The surface covered by the nanobody lay toward the C-terminus of a putative nickel-responsive regulator from the PVC group, and consisted mainly of a helix, a β-strand and the loop joining them. The structures and binding outcomes described here were all computed, and none was measured experimentally.

The target sequence was: MKKSNTTAEAGIARLSLSLPNGLAAALDGLVKDKGAASRSALVADLVRDAVTEHRSRKGRQKIAGTVTLVYDHHARNLQAKLTDLQHGAEGLIVSVMHVHLSHHDCLEVLAVRGAAHKVRTLADRLGAVRGVKHAKLTITTTAEHQGQP

The starting nanobody was: EVQLVESGGGLVQPGGSLTLSCAASGFTVSGYIMAWYRQAPGKKRELVAGIFSTGVLRYMDSVKGRFTISRDNAKNSVYLQMNSLRAEDTAVYYCATNSNRYRFGVNNPESMDLWGQGTLVTVSS

Computed backbone of the complex, before any changes:
Amino acid sequence: MKKSNTTAEAGIARLSLSLPNGLAAALDGLVKDKGAASRSALVADLVRDAVTEHRSRKGRQKIAGTVTLVYDHHARNLQAKLTDLQHGAEGLIVSVMHVHLSHHDCLEVLAVRGAAHKVRTLADRLGAVRGVKHAKLTITTTAEHQGQP
Amino acid sequence: EVQLVESGGGLVQPGGSLTLSCAASGFTVSGYIMAWYRQAPGKKRELVAGIFSTGVLRYMDSVKGRFTISRDNAKNSVYLQMNSLRAEDTAVYYCATNSNRYRFGVNNPESMDLWGQGTLVTVSS
Repeated sequence: MKKSNTTAEAGIARLSLSLPNGLAAALDGLVKDKGAASRSALVADLVRDAVTEHRSRKGRQKIAGTVTLVYDHHARNLQAKLTDLQHGAEGLIVSVMHVHLSHHDCLEVLAVRGAAHKVRTLADRLGAVRGVKHAKLTITTTAEHQGQP
Repeated sequence: EVQLVESGGGLVQPGGSLTLSCAASGFTVSGYIMAWYRQAPGKKRELVAGIFSTGVLRYMDSVKGRFTISRDNAKNSVYLQMNSLRAEDTAVYYCATNSNRYRFGVNNPESMDLWGQGTLVTVSS
């Protein structure tokens, strides 16, 4: 016990950070572009996202989010491969949106929910399919209480 | 400083083997997609193999069964074991990642924003 570590105060820890000059400038630009209340507020959001991702990789926390893919829809069997992977992921996919972006590119957005490692594995499998040009996973939480540590 | 440093390239005879290494510093490889690309003279840079944070693997068709990508989290490194090398495998090999761990596309080199300097592999016939 000890020490000092009184999380009961629910206070704010003071930290000093050193960043390479270019990254520090990019951070300040991001603060402005996102309209963050302060550098500290943006950093807190970034750290919270990293902590959520770390816990997701450890297994069983339920998460919600989206998987966004861009691919060339002219590949004859690409849609069938994506559909087969989605069928193997029953229970994770809530809905799917298909958009033709151009003559060659299709956007697909999958709304997903489930155990974090299963969602991440599905995302990785979709991103590994030949013909997928871009893949991004966006995660949020489904916890009743916000303010995760 | 965030860096990727490749090593292990060299001259090898057809049918030979070579192991490439990619040592990362400034971030932990286990959280990111890591991939090998190659560029032969006059050609576009192309995917060779990728390993996702979950362990999902991706190989280009021409190297399946001959090359193996692996990750050693304790050494913060990624490896490409290349067996049964052919003249057409001659290229500069690059290790790459995306600094945003939520981006995980591997098939298009333009998805990657952090690259090593490359290591030359020459397969002489």

Residues were numbered sequentially along each chain, not by an antibody scheme. Initially, the binder's CDR2 lay against the target helix around Asp124, its CDR3 followed the target loop and strand from Val129 to Ile139, and its framework residue Asp61 formed a salt bridge with target Arg130. Each mutant was made from, and compared with, the best design up to that point, termed the parent sequence.

With Val56Asp, predicted binding fell far below that of the parent sequence. Val56, in CDR2, had rested against target Asp124 and Arg125, whereas the mutant could not be placed on the target with confidence. A carboxylate here probably both removed nonpolar packing and repelled target Asp124.

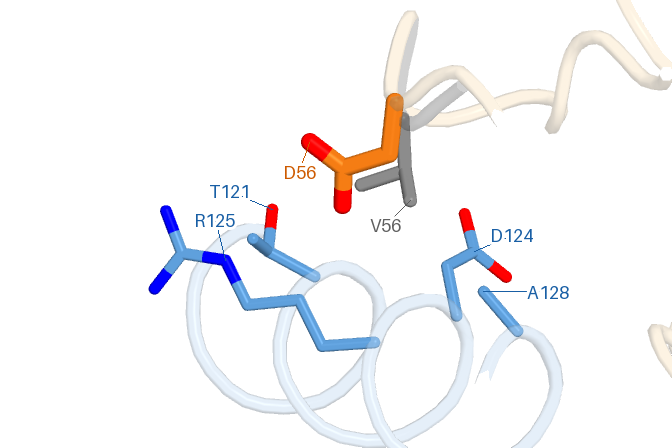
Val56Asp overlaid on the parent's pose near target Thr121, Asp124, Arg125 and Ala128, with the old side chain gray, the new one orange and target residues blue. Throughout, dashed lines are the polar contacts of just the one model drawn; the text counts only contacts that most of the models share.

Once Phe104Tyr was made, the binder was expected to grip the target more loosely than the parent sequence did. This CDR3 ring sat between helix and strand, against target Ala123, Asp124, Gly127 and Ala135 to Leu137. Tyrosine kept the backbone hydrogen bond to target Ala135 but lost the Gly127 contact, and binder Arg101 lost its bond to target Arg120. The site may have had little room for an added hydroxyl.

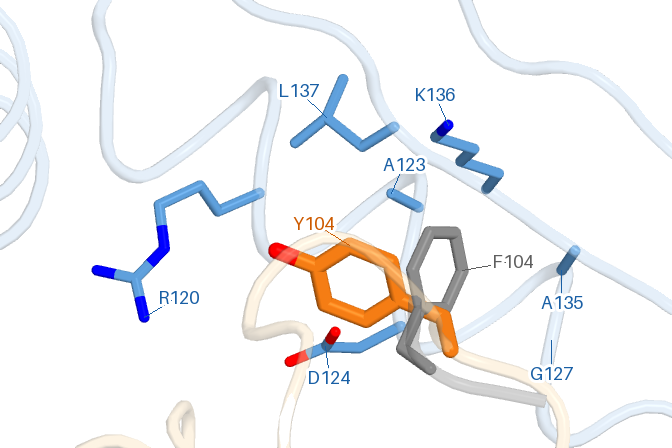
Phe104Tyr among target Ala123, Asp124, Gly127, Ala135 and Leu137.

Set against the parent sequence, Ser111Glu was predicted to be the stronger binder. The CDR3 serine had hydrogen-bonded to the backbone of target Lys133. Glutamate instead lay against target His134 and hydrogen-bonded to it, plausibly through its longer reach, while binder Asn108 gained contact with target Lys133. The substitution was carried forward.

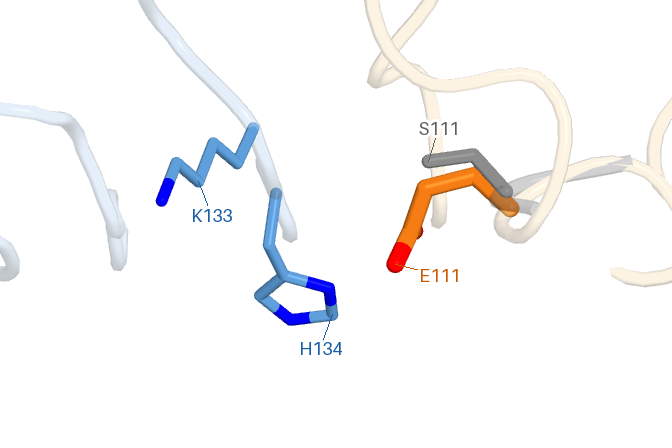
Ser111Glu beside target Lys133 and His134, with the old binder overlaid on the new pose.

After Gly26Asp, the binder was predicted to bind much more loosely. Neither residue at this CDR1 position made a lasting contact with the target, yet the pose shifted and binder Asn108 left target Lys133. The effect was presumably indirect, perhaps because glycine allowed a loop conformation that aspartate disfavored.

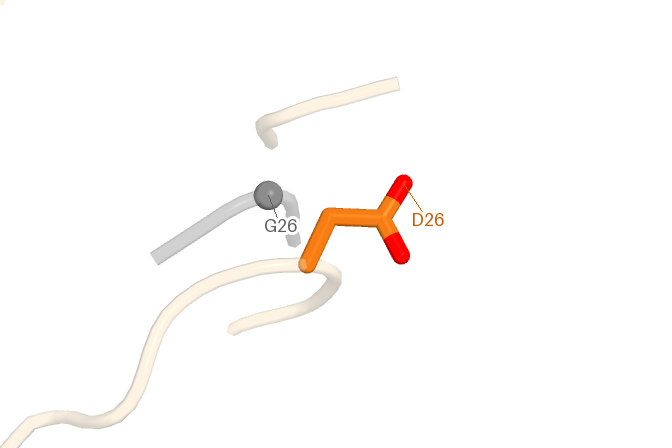
Gly26Asp, with no target residue near enough to be drawn.

Modelled binding dropped sharply with Gly105Val. This CDR3 glycine had only grazed target Ala135, but valine left the complex without a reliable arrangement. A branched side chain may have crowded the target strand or distorted the binder's loop.

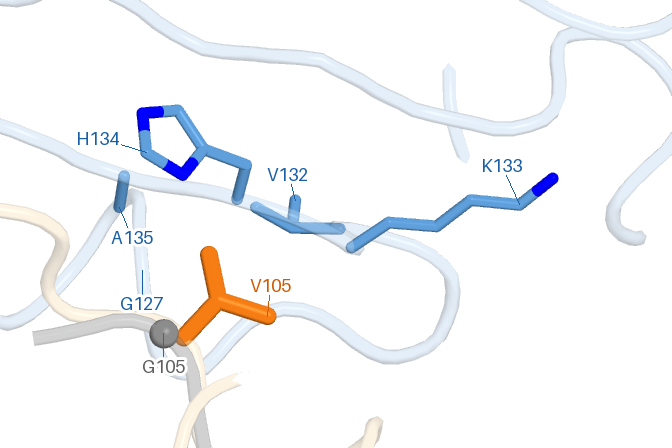
Gly105Val overlaid on the parent's pose near target Gly127 and Val132 to Ala135.

With Tyr102Arg in place, the computed grip was far weaker than that of the parent sequence. Tyr102, in CDR3, had paired its backbone with target Leu137 and laid its ring against Leu137 and Ile139. No dependable pose emerged for arginine, whose charge was probably ill suited to this hydrophobic patch.

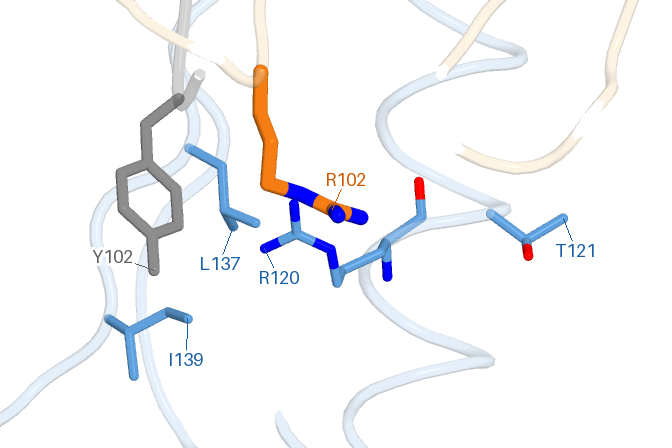
Tyr102Arg overlaid on the parent's pose near target Arg120, Thr121, Leu137 and Ile139.

Compared with the parent sequence, Ser53Lys gave much weaker predicted binding. The CDR2 serine had lightly touched target Arg120 and Asp124, and the mutant could not be positioned reliably. A long, positive side chain may have been both crowded and repelled by target Arg120.

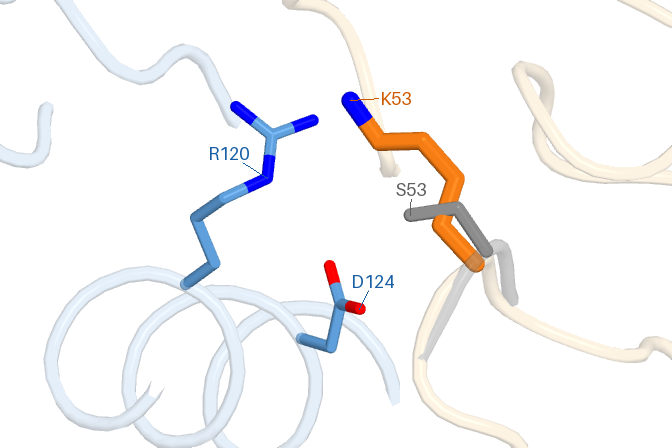
Ser53Lys overlaid on the parent's pose beside target Arg120 and Asp124.

After Thr28Arg/Phe104Val, the binder was expected to bind more tightly. Position 28, in CDR1, had no persistent target contact before or after. Val104 covered less of the target than phenylalanine had, but kept its packing with Ala123 and Ala135 and its backbone bond to the latter. Binder Gly105 gained its own backbone hydrogen bond to target Ala135, although in CDR2 Phe52 lost contact with target Gly127 and Thr54 lost its backbone bond to target Asp124. The smaller, strand-favoring valine may have let CDR3 pair more closely with the target strand, but neither substitution was tested alone. Both were carried forward.

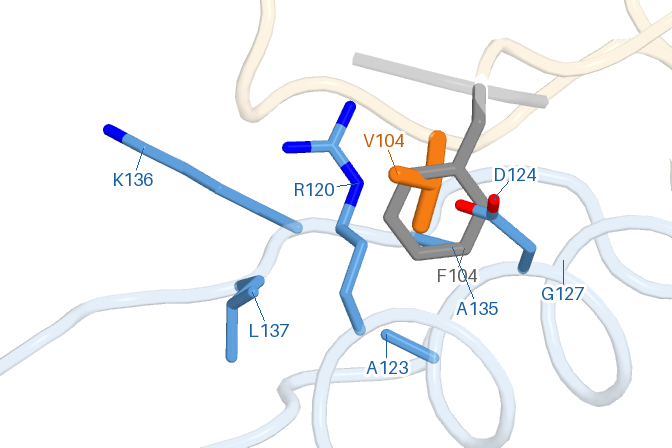
Phe104Val among target Ala123, Asp124, Gly127, Ala135 and Leu137.

Arg101Gly moved predicted binding downward from the parent sequence. Both residues at this CDR3 position hydrogen-bonded through their backbone to target Arg120, so the contacts did not explain the loss. Added loop flexibility was one possible cause.

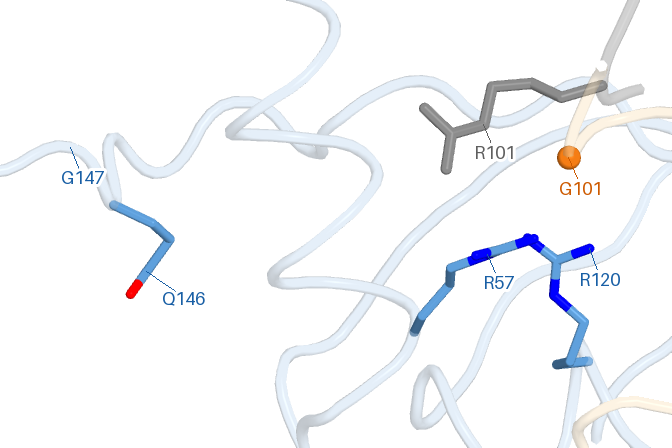
Arg101Gly near target Arg57, Arg120, Gln146 and Gly147.

Once Arg103Val was introduced, the binder was modelled as holding the target more tightly than the parent sequence did. The CDR3 arginine had leaned on target His134, whereas valine lay against target Lys136. Removing a positive charge near that lysine probably helped, as may valine's preference for an extended backbone. The substitution was retained.

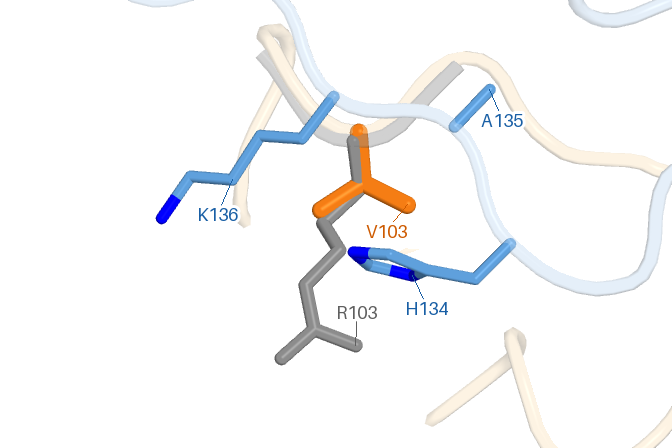
Arg103Val beside target His134, Ala135 and Lys136.

Relative to the parent sequence, Arg58Tyr was computed to be a far weaker binder. Arg58, in CDR2, had contacted target Ala128 and Arg130 and hydrogen-bonded to the Ala128 backbone. Tyrosine kept only the packing against Ala128, and binder Arg101 lost its bond to target Arg120. The reach and hydrogen bonding of Arg58 apparently outweighed any repulsion from target Arg130.

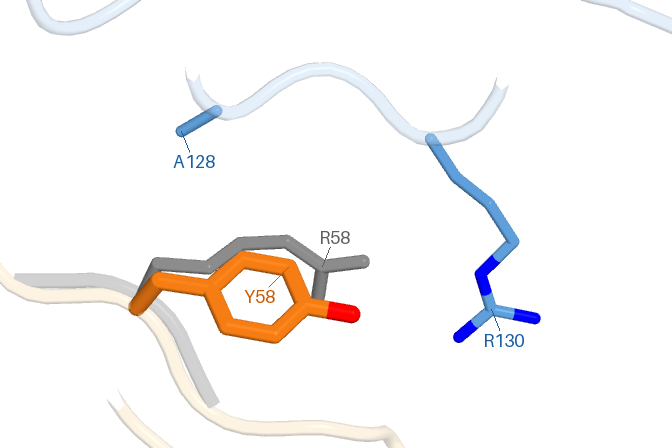
Arg58Tyr beside target Ala128 and Arg130, with the old binder overlaid on the new pose.

After Asn107Leu, much looser binding was predicted. This CDR3 asparagine had hydrogen-bonded to the backbone of target Val129 and Val132, and no credible pose was found without it. Leucine, similar in size but nonpolar, presumably left those backbone groups of the target loop without a partner.

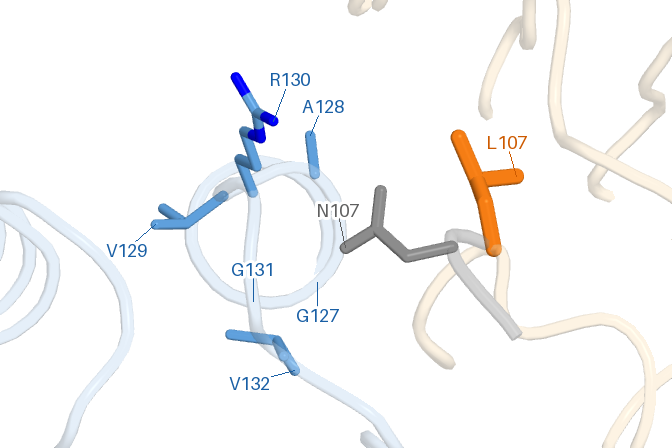
Asn107Leu overlaid on the parent's pose near target Gly127 to Val132.

Computed binding declined steeply with Arg58Asp/Asn107Tyr. The mutant replaced the side chains that had bonded to the target backbone at Ala128, Val129 and Val132, and its placement was uncertain. Aspartate could not donate arginine's hydrogen bond and tyrosine was probably too bulky for the loop, although their effects could not be separated.

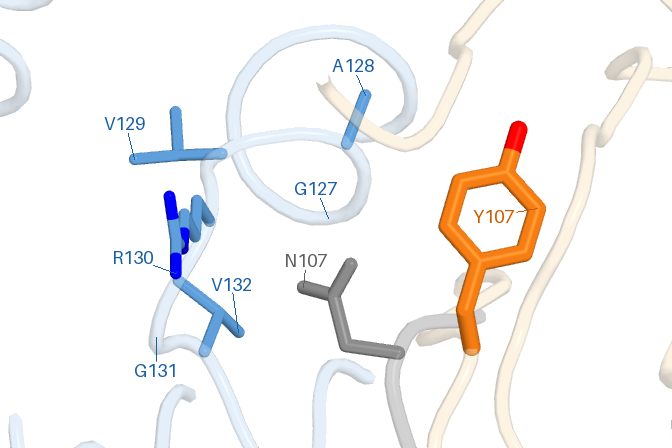
Asn107Tyr overlaid on the parent's pose near target Gly127 to Val132.

With Arg28Thr/Arg58Gly, the binder was expected to hold the target far more loosely than the parent sequence did. Binder Arg28 had made no stable contact, whereas Arg58 had engaged target Ala128 and Arg130, and the mutant had no well-defined pose. Loss of the Arg58 side chain was the likelier cause, given Arg58Tyr, but the reversion at position 28 may have contributed.

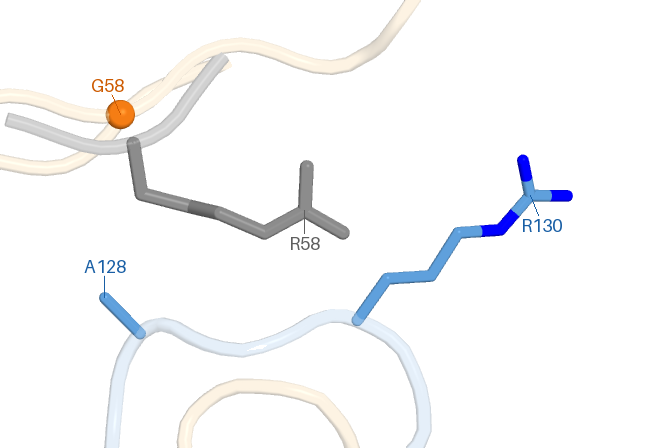
Arg58Gly overlaid on the parent's pose beside target Ala128 and Arg130.

Against the parent sequence, Ser53Asp/Glu111Asp was predicted to be the weaker binder. Position 53 exchanged a hydrogen bond to target Arg120 for a salt bridge with target Arg57. Asp111 kept the contacts with target His134 but lacked the bond to the target Ala135 backbone that glutamate made in this parent. The shorter side chain may have fallen short, though either substitution could have been responsible.

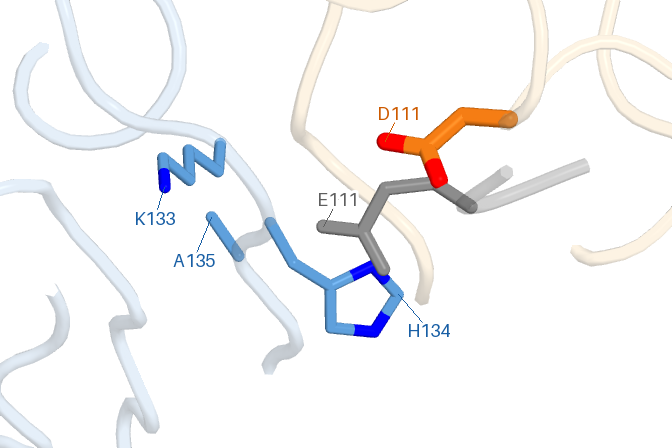
Glu111Asp beside target Lys133, His134 and Ala135.

After Ser30Arg, the binder was expected to bind about as before. Neither residue at this CDR1 position engaged the target consistently. Binder Phe52 regained its contact with target Gly127, and binder Thr54 its backbone bond to target Asp124, without evident benefit. The parent sequence was kept.

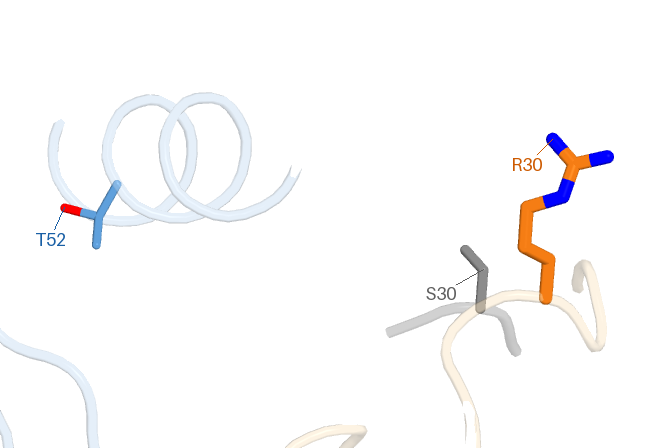
Ser30Arg near target Thr52.

Glu111Tyr shifted modelled binding below that of the parent sequence. The ring rested on target Lys133 and His134 but made neither of glutamate's hydrogen bonds, to target His134 and Ala135. Binder Phe52, Thr54 and Val103 all gained contacts, which suggested that these additions were worth less than the polar interactions of Glu111.

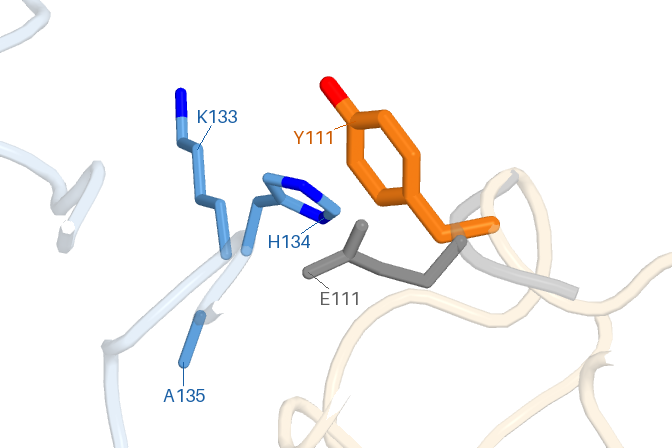
Glu111Tyr beside target Lys133, His134 and Ala135.

Once Arg28Tyr/Thr54Ile was made, the predicted grip was far looser than that of the parent sequence. Position 28 still had no settled target contact. Thr54, in CDR2, had touched target Arg120 and hydrogen-bonded to target Asp124, whereas isoleucine only packed against target Thr121 and Asp124. Binder Val56 also lost its contacts with the helix, and a new salt bridge from binder Arg101 to target Glu53 did not compensate. Loss of the threonine hydroxyl was a plausible cause, although it was not isolated.

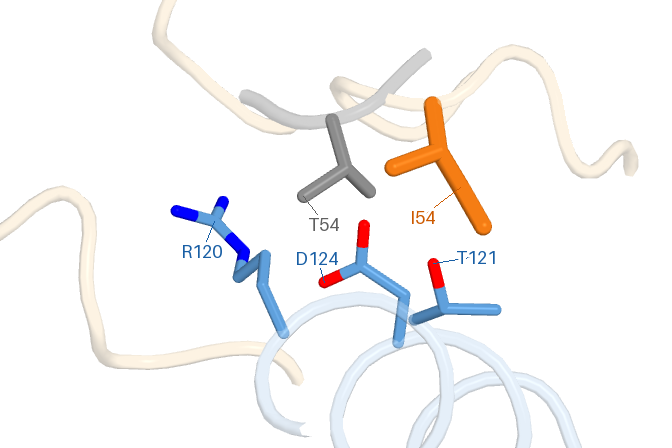
Thr54Ile beside target Arg120, Thr121 and Asp124.

The best design overall carried Thr28Arg/Arg103Val/Phe104Val/Ser111Glu. It was predicted to bind far better than the starting nanobody, with moderate confidence in the modelled interface.

Its sequence was: EVQLVESGGGLVQPGGSLTLSCAASGFRVSGYIMAWYRQAPGKKRELVAGIFSTGVLRYMDSVKGRFTISRDNAKNSVYLQMNSLRAEDTAVYYCATNSNRYVVGVNNPEEMDLWGQGTLVTVSS

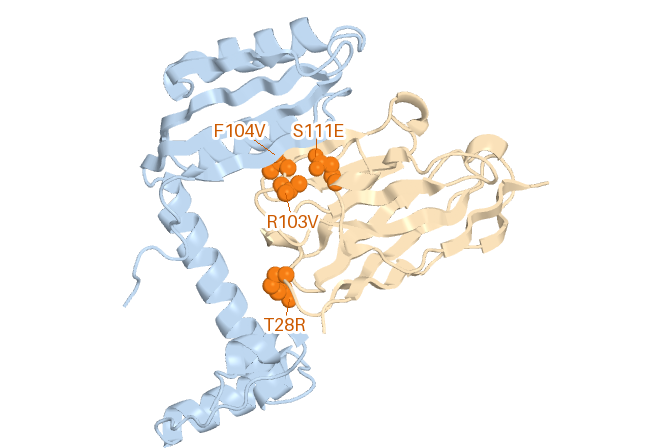
The whole final complex, with the target pale blue, the binder pale orange and the side chains that differ from the start as orange spheres.

Taken together, the predictions favored a binder that paired CDR3 with the target strand, through backbone bonds from binder positions 102, 104 and 105 to target Leu137 and Ala135. The preferred side chains were tyrosine at 102 over target Leu137 and Ile139, compact valines at 103 and 104 (the latter tested only with Thr28Arg), glycine at 105, and a glutamate at 111 able to reach both target His134 and the Ala135 backbone. Along the target helix and loop, they favored hydrogen-bond donors in binder Thr54, Arg58 and Asn107, supported by a small Ser53 and a nonpolar Val56. They disfavored a negative charge at binder position 56, a positive charge at 53 or 102, added bulk at 104 or 105, and the exchange of hydrogen bonds for packing alone. They also favored leaving binder Gly26 and Arg101 in place, although the contacts of these residues gave little warning of the cost of changing them.